# A helical minibinder against FliT

The target is FliT, a helical flagellar chaperone from Gammaproteobacteria. The site runs across several of its helices, where hydrophobic side chains lie among charged ones, and faces the two helices of an 84-residue binder. Every structure here is computed, and every shift in binding is a prediction rather than a measurement.

Target sequence: MNELNAYDDALTNNIATLQRLLMSHQYEEALACMDERLAIIAALTEFSRQKKMVSTDIATLVREQLAREQELRGQVDTFKNEIAMQLVALGRANKAKSTYHGNR

Starting binder: MSKKLTKKEKEEKKKEEKEEKKIKKLKKKLKKLKEREKEFEELYEEMMKAAEDDEDEEVFVQLIYMAFYTNIFKEYKKIKKALQ

Folding the sequences together gives this model.
């Protein structure tokens, strides 16, 4: 029971930290934060495999943590679109330079 | 006739070609990542449907989803960083 609360706190603090780092464009720290998140998920997965009598409490925690992760999807979708648009713009700029140099 | 201008133009053209290859590689990586994400979302829906009456199975499917999504997001952040 106390271990499950520790996992809940760790995941909650982790995603709050991740959101803050993404908002401040701290990409290296954000990548490290995501690695920490994967470690917490792996530990929770092993805990769940070993602790058969807390399955209902674990199910509630996982459902709630997944919902918090899914709240970032809007930000992720915006971010994916920014990447795609930036790649298109860079491609157009590079082609313009190549045409100028090759034709002039 | 200036040969320095010709040599300089060749160096610039090679630099532009190198940048073009980088852009194409990142575009291909982004496309593959979007395809993997869509394929996994469909698989997740199938796995959740199969686990409909088994709460323990649903927990593990959801844990797999959380891990997968975290990894996908990391890949998008790596592409963004490469654009800097």
């Amino acid at each position: 029971m106390n271990e499950l609360n520790a996992y809940d706190d760790a995941l909650t603090n982790n995603i709050a930290t991740l959101q803050r780092l993404l908002m401040s464009h701290q990409y290296e720290e954000a990548l490290a934060c995501m690695d920490e998140r994967l470690a917490i998920i792996a530990a929770l997965t092993e805990f769940s495999r070993q602790k058969k009598m807390v399955s209902t409490d674990i199910a509630t925690l996982v459902r709630e943590q997944l919902a918090r992760e899914q709240e970032l999807r809007g930000q992720v979708d915006t971010f994916k679109n920014e990447i795609a648009m930036q790649l298109v713009a860079l491609g157009r700029a590079n082609k313009a330079k190549s045409t100028y140099h090759g034709n002039r | 006739m200036s040969k320095k201008l010709t040599k300089k133009e060749k160096e610039e053209k090679k630099k532009e070609e190198k940048e073009e290859k980088k852009i194409k590689k990142l575009k291909k990586k982004l496309k593959k990542l979007k395809e993997r994400e869509k394929e996994f979302e469909e698989l997740y829906e199938e796995m959740m449907k199969a686990a409909e009456d088994d709460e323990d199975e649903e927990v593990f499917v959801q844990l797999i989803y959380m891990a997968f999504y975290t990894n996908i997001f990391k890949e998008y952040k790596k592409i963004k960083k490469a654009l800097q």

Each mutant is made from, and compared with, the working design, meaning the best so far. All changes are in the binder, and target residues are always identified as such.

## The C-terminal end and middle of helix 2

With K27L, K74P and L83M, computed binding goes down. L27 still meets target L87, while M83 trades target I83 for L90. P74 loses lysine's salt bridge to target D35 and its contact with target M34. Proline also tends to break helices, making it a plausible cause.

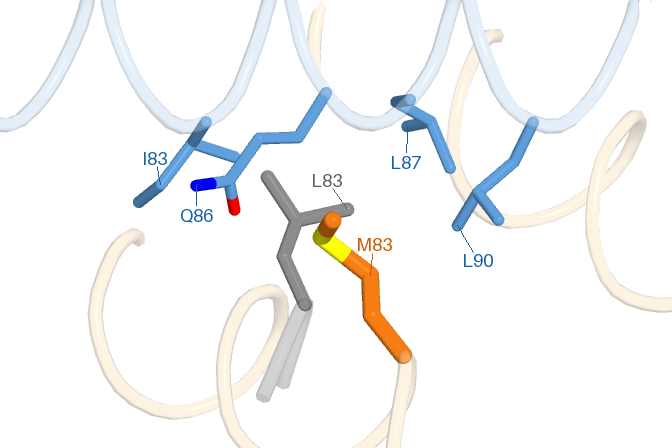
L83M beside target I83, Q86, L87 and L90, with the old side chain gray, the new one orange and target residues blue. In every panel, a dashed line is a polar contact in that particular model; the description keeps to bonds found in a majority of the models.

M66L with L83E sends computed binding sharply down, and the binder cannot be placed reliably. In the working design, M66 lies against target I41, Q65, L66 and E69, and L83 against target I83, Q86 and L87. A charge probably suits that second, largely hydrophobic patch poorly, though either change could be responsible.

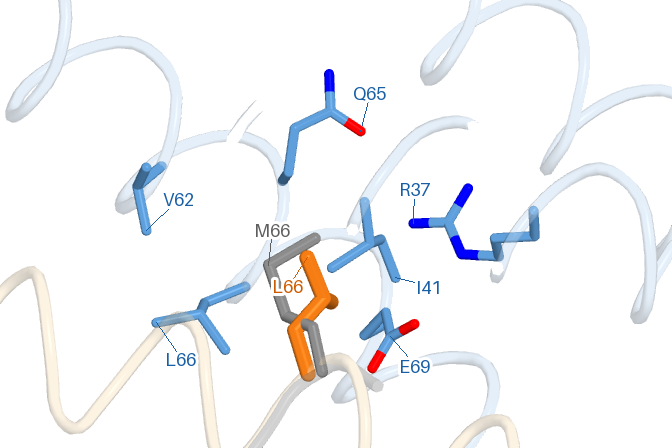
M66L among target I41, Q65, L66 and E69.

Computed binding also goes far down with E19D, E55Y and L83N, which leave no dependable model of the complex. The changes put at risk E19's contact with target N94, E55's salt bridge to target R63, and the hydrophobic packing of L83.

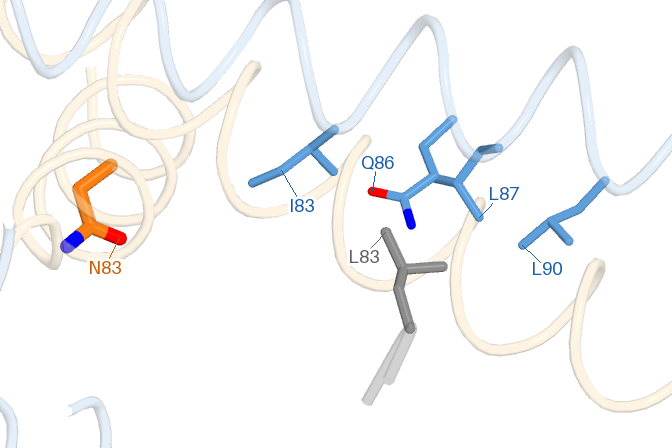
L83N laid onto the earlier design's pose, near target I83, Q86, L87 and L90.

E55G and T70I together bring computed binding down. Glycine gives up both target A59 and the salt bridge to target R63. T70 touches target M34, R37 and L38, but I70 keeps only M34, so the more hydrophobic side chain does not pack more widely.

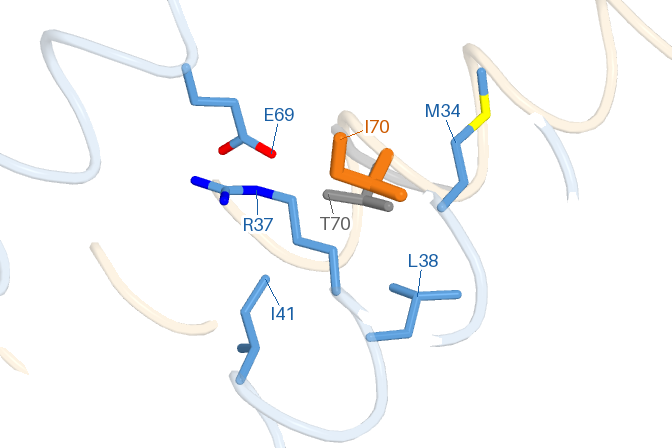
T70I with target M34, R37 and L38.

## Early helix 1 and the central face of helix 2

For the mutant carrying E16K, K78L and I79H, computed binding goes down. On helix 1, position 16 shifts from target K97 and H101 to N94 and S98, losing its hydrogen bond to H101; repulsion from target K97 may contribute. L78 settles against target L31, while H79 loses a marginal contact with target I83.

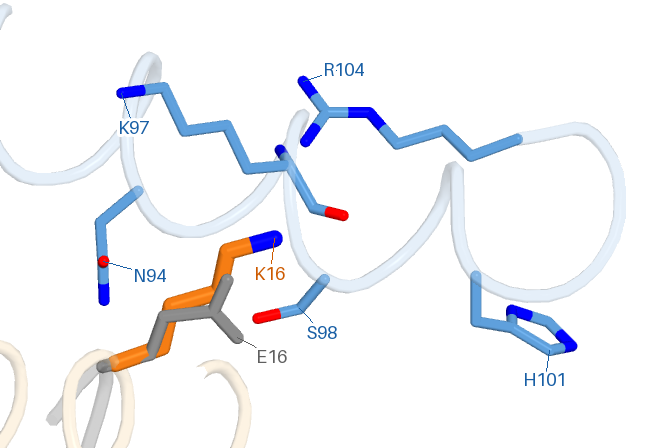
E16K near target N94, K97, S98 and H101.

E19T, Y69F, N71K and I79V take computed binding up, and all four enter the working design. F69 keeps target E69 and V76 and adds L72 and R73, suggesting that the ring fits more closely without its hydroxyl. T19 reaches target L90 as well as N94. K71 stays on target L38, and V79 still only grazes target I83. No single change can be credited.

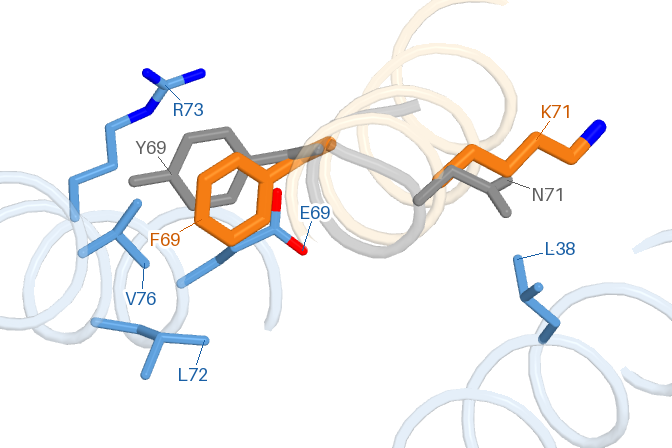
Y69F and N71K with target L38, E69, L72, R73 and V76.

Combining Q62L, F73V and L83F moves computed binding down. L62 keeps target V62 but loses target L66. The smaller V73 retains target M34 and V76 but no longer reaches L22 and F79, possibly leaving that hydrophobic pocket underfilled. F83 keeps leucine's partners and adds target Q86.

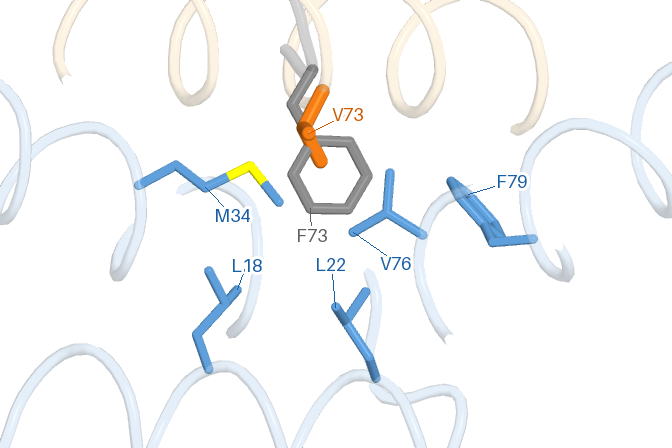
F73V among target L22, M34, V76 and F79.

Computed binding goes up with E16V and K81R, and both are carried forward. V16 preserves a backbone hydrogen bond to target N94 and extends its packing from target K97 to N94 and S98. A compact nonpolar side chain may lie more snugly against this helix. R81 maintains lysine's salt bridge to target E28, which binder K77 now also touches.

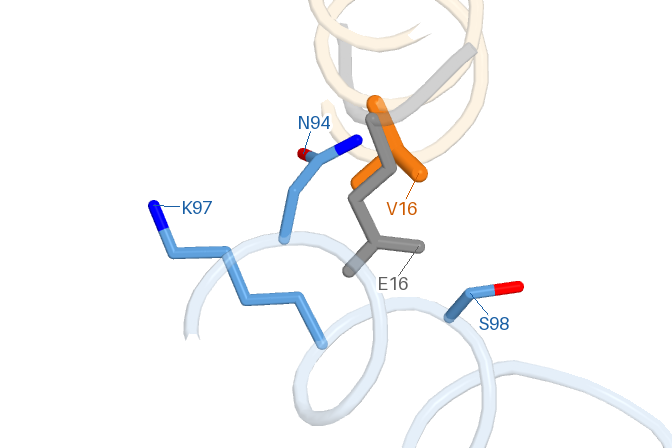
E16V beside target N94, K97 and S98.

## Along helix 2, from its first turns to its tip

When L63A is paired with L83N, computed binding goes steeply down and the binder's position becomes uncertain. L63 normally sits among target L44, T45 and V62, a space alanine is probably too small to fill. Asparagine again brings a polar group to the position facing target I83 and L87.

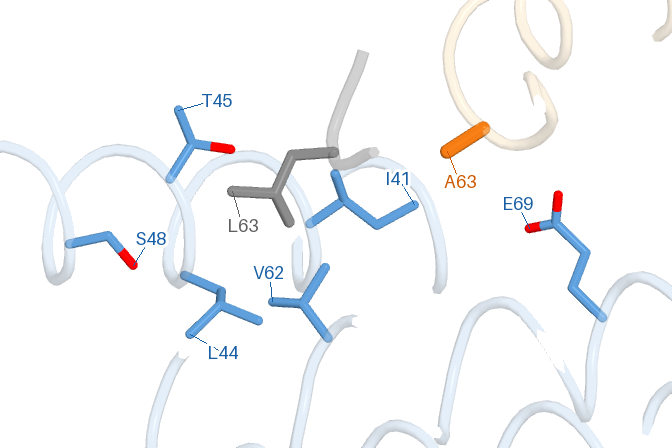
L63A laid onto the earlier design's pose, with target L44, T45 and V62.

L30I, D56E and Y65I push computed binding down. I65 still meets target L66 but cannot make tyrosine's hydrogen bond to target R73. The longer E56 touches target V54 but loses the hydrogen bond to its backbone, and I30 only skims target I83, where leucine packs. The lost hydrogen bonds are a plausible cost.

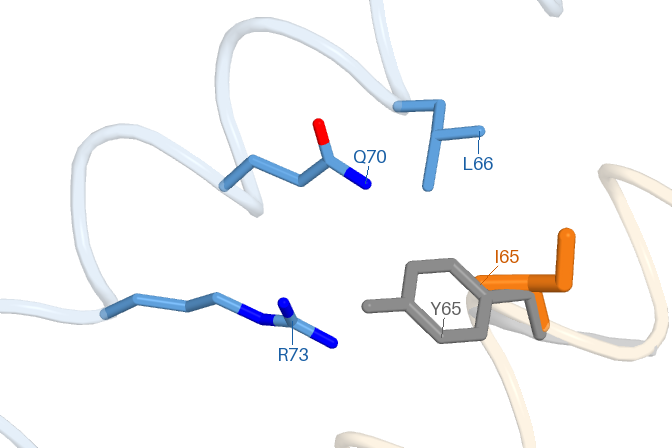
Y65I near target L66, Q70 and R73.

With Y44V and M66I, computed binding goes a long way down. Position 44 loses only a faint contact with target L66. I66 holds target I41 and E69 but lets go of Q65 and L66. Both mutants replacing M66 fare very poorly, which suggests that flexible, unbranched methionine suits this spot, although neither tests it alone.

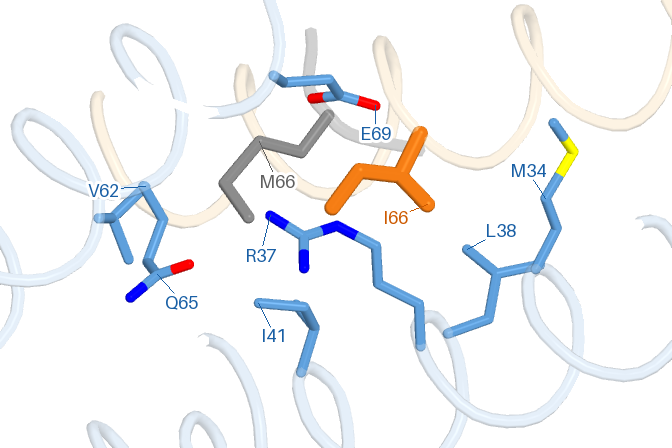
M66I among target I41, V62, Q65 and E69.

E55L plus L83K drives computed binding far down, with no trustworthy arrangement of the two chains. Beforehand, E55 rests on target A59, and L83 on target I83 and L87. Lysine now joins glutamate and asparagine in a pattern suggesting that position 83 tolerates polarity poorly, whatever the charge.

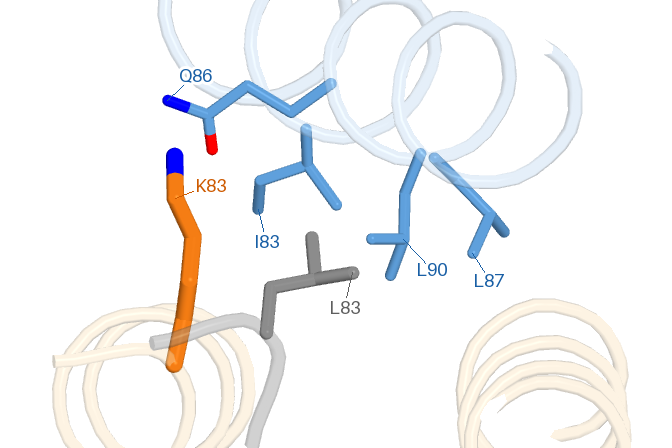
L83K laid onto the earlier design's pose, beside target I83, Q86, L87 and L90.

## The pocket around target M34 and the interface edges

Computed binding goes down for L5G, F73W and R81A. Position 5 has no lasting contact before or after. The larger W73 gains target L18 and L72 but loses A30 and F79, so its bulk redistributes the packing. A81 gives up the salt bridge to target E28, which could also explain the decline.

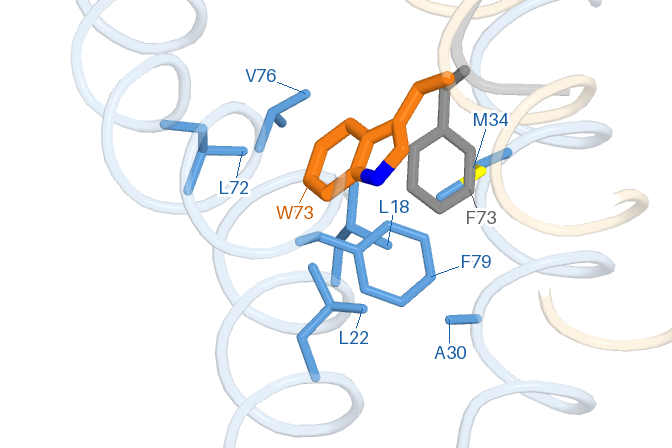
F73W with target L18, L22, A30, M34, L72, V76 and F79.

E12D and A67S leave computed binding about level, and neither is kept. The shorter D12 leaves target H101 and just brushes N103. S67, like alanine, is only lightly in touch with target L38 and I41. Both positions seem to contribute little.

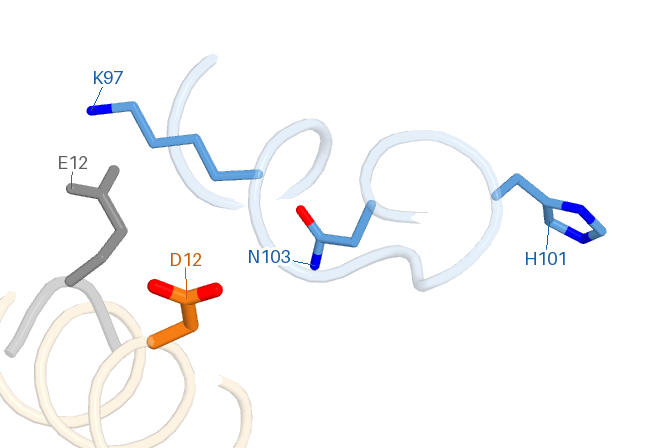
E12D near target K97, H101 and N103.

The combination of V16I, D56L, Q62K and R81K takes computed binding sharply down. No reliable complex emerges, so the cause is unclear. Leucine cannot supply D56's hydrogen bond to the backbone of target V54, and K62 would bring a charge beside target V62 and L66. The changes at 16 and 81 are chemically milder, but cannot be ruled out.

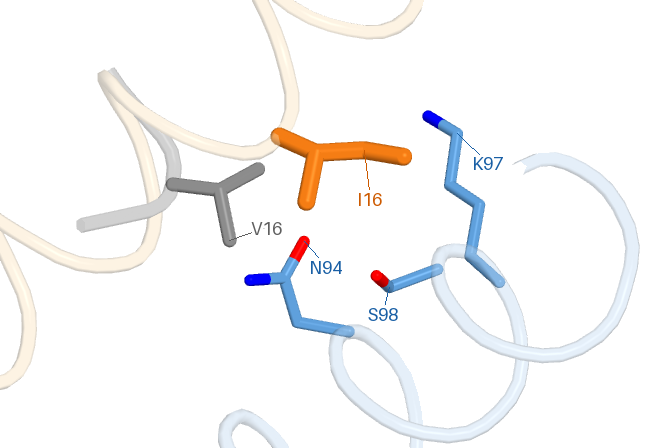
V16I beside target N94, K97 and S98.

With Y44F, F73A and K77I, computed binding goes up, and this mutant becomes the working design. A73 surrenders most of the ring's packing, remaining only lightly against target M34 and V76. I77 loses lysine's salt bridge to target E28 but keeps target Y27, L31 and F79 and gains L22. Isoleucine may suit these hydrophobic neighbors better and cover part of the vacated pocket, help that the earlier F73V mutant lacks. F44 makes no lasting contact. Whether alanine itself helps or is merely tolerated is unresolved.

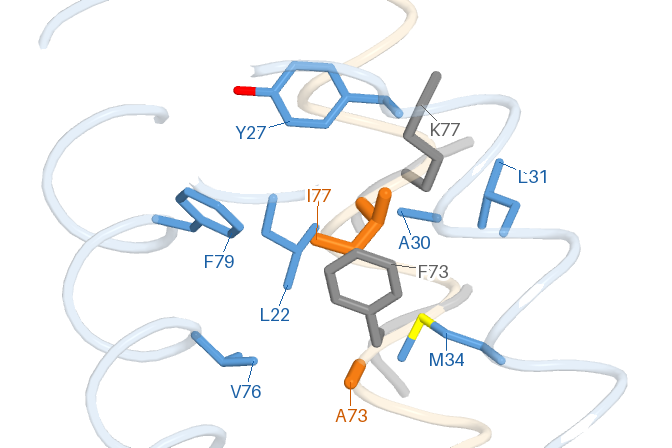
K77I and F73A among target L22, Y27, L31, M34, V76 and F79.

Computed binding holds roughly steady with K74L and Y76I, so the working design stays. L74 keeps target L31 and M34 without the salt bridge to D35, and I76 meets target V76 and K80 as tyrosine does. That bridge thus looks dispensable here, which fits the idea that proline's effect on the helix matters more in the K74P mutant.

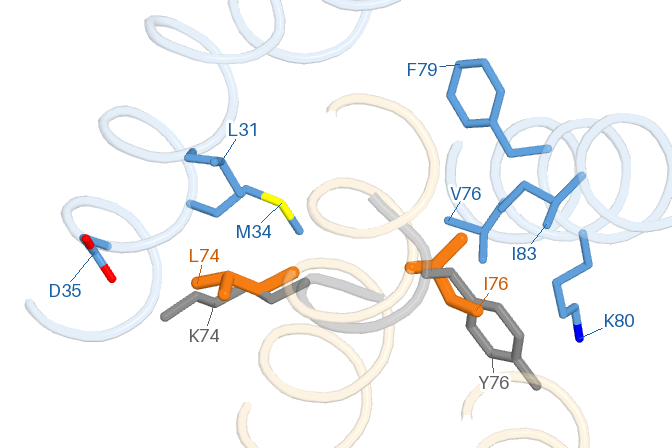
K74L and Y76I with target L31, M34, D35, V76 and K80.

## The whole interface

The best design carries E16V, E19T, Y44F, Y69F, N71K, F73A, K77I, I79V and K81R. Its computed binding is far above that of the start, and its interface is modelled with confidence.

Best sequence: MSKKLTKKEKEEKKKVEKTEKKIKKLKKKLKKLKEREKEFEELFEEMMKAAEDDEDEEVFVQLIYMAFFTKIAKEYIKVKRALQ

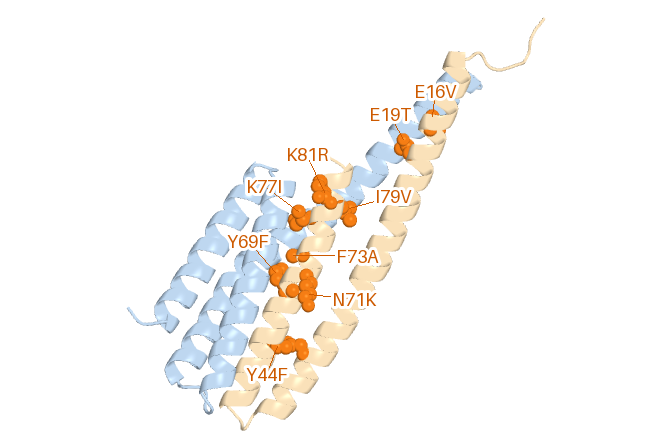
The whole final complex, with the target pale blue, the binder pale orange and side chains that differ from the start as orange spheres.

The predictions favor a long, mostly hydrophobic face on binder helix 2, though preferences at single positions are inferred from grouped changes. That face has leucine at 63 against target L44 and V62, methionine at 66 between target I41 and L66, and phenylalanine at 69 on target L72 and V76. It continues with isoleucine at 77 against target L22, Y27, L31 and F79, and leucine at 83 on target I83 and L87. Position 73 can be small when accompanied by I77 and F44. On helix 1, compact V16 and T19 are favored near target N94.

Polar contacts flank this face in the best design: D56 bonds to the backbone of target V54, Y65 bonds to target R73, and R81 pairs with target E28. The predictions argue most consistently against polar or charged residues at 83 and branched replacements for M66. They also suggest avoiding proline within helix 2, a small side chain at 63, and changes that remove those flanking bonds.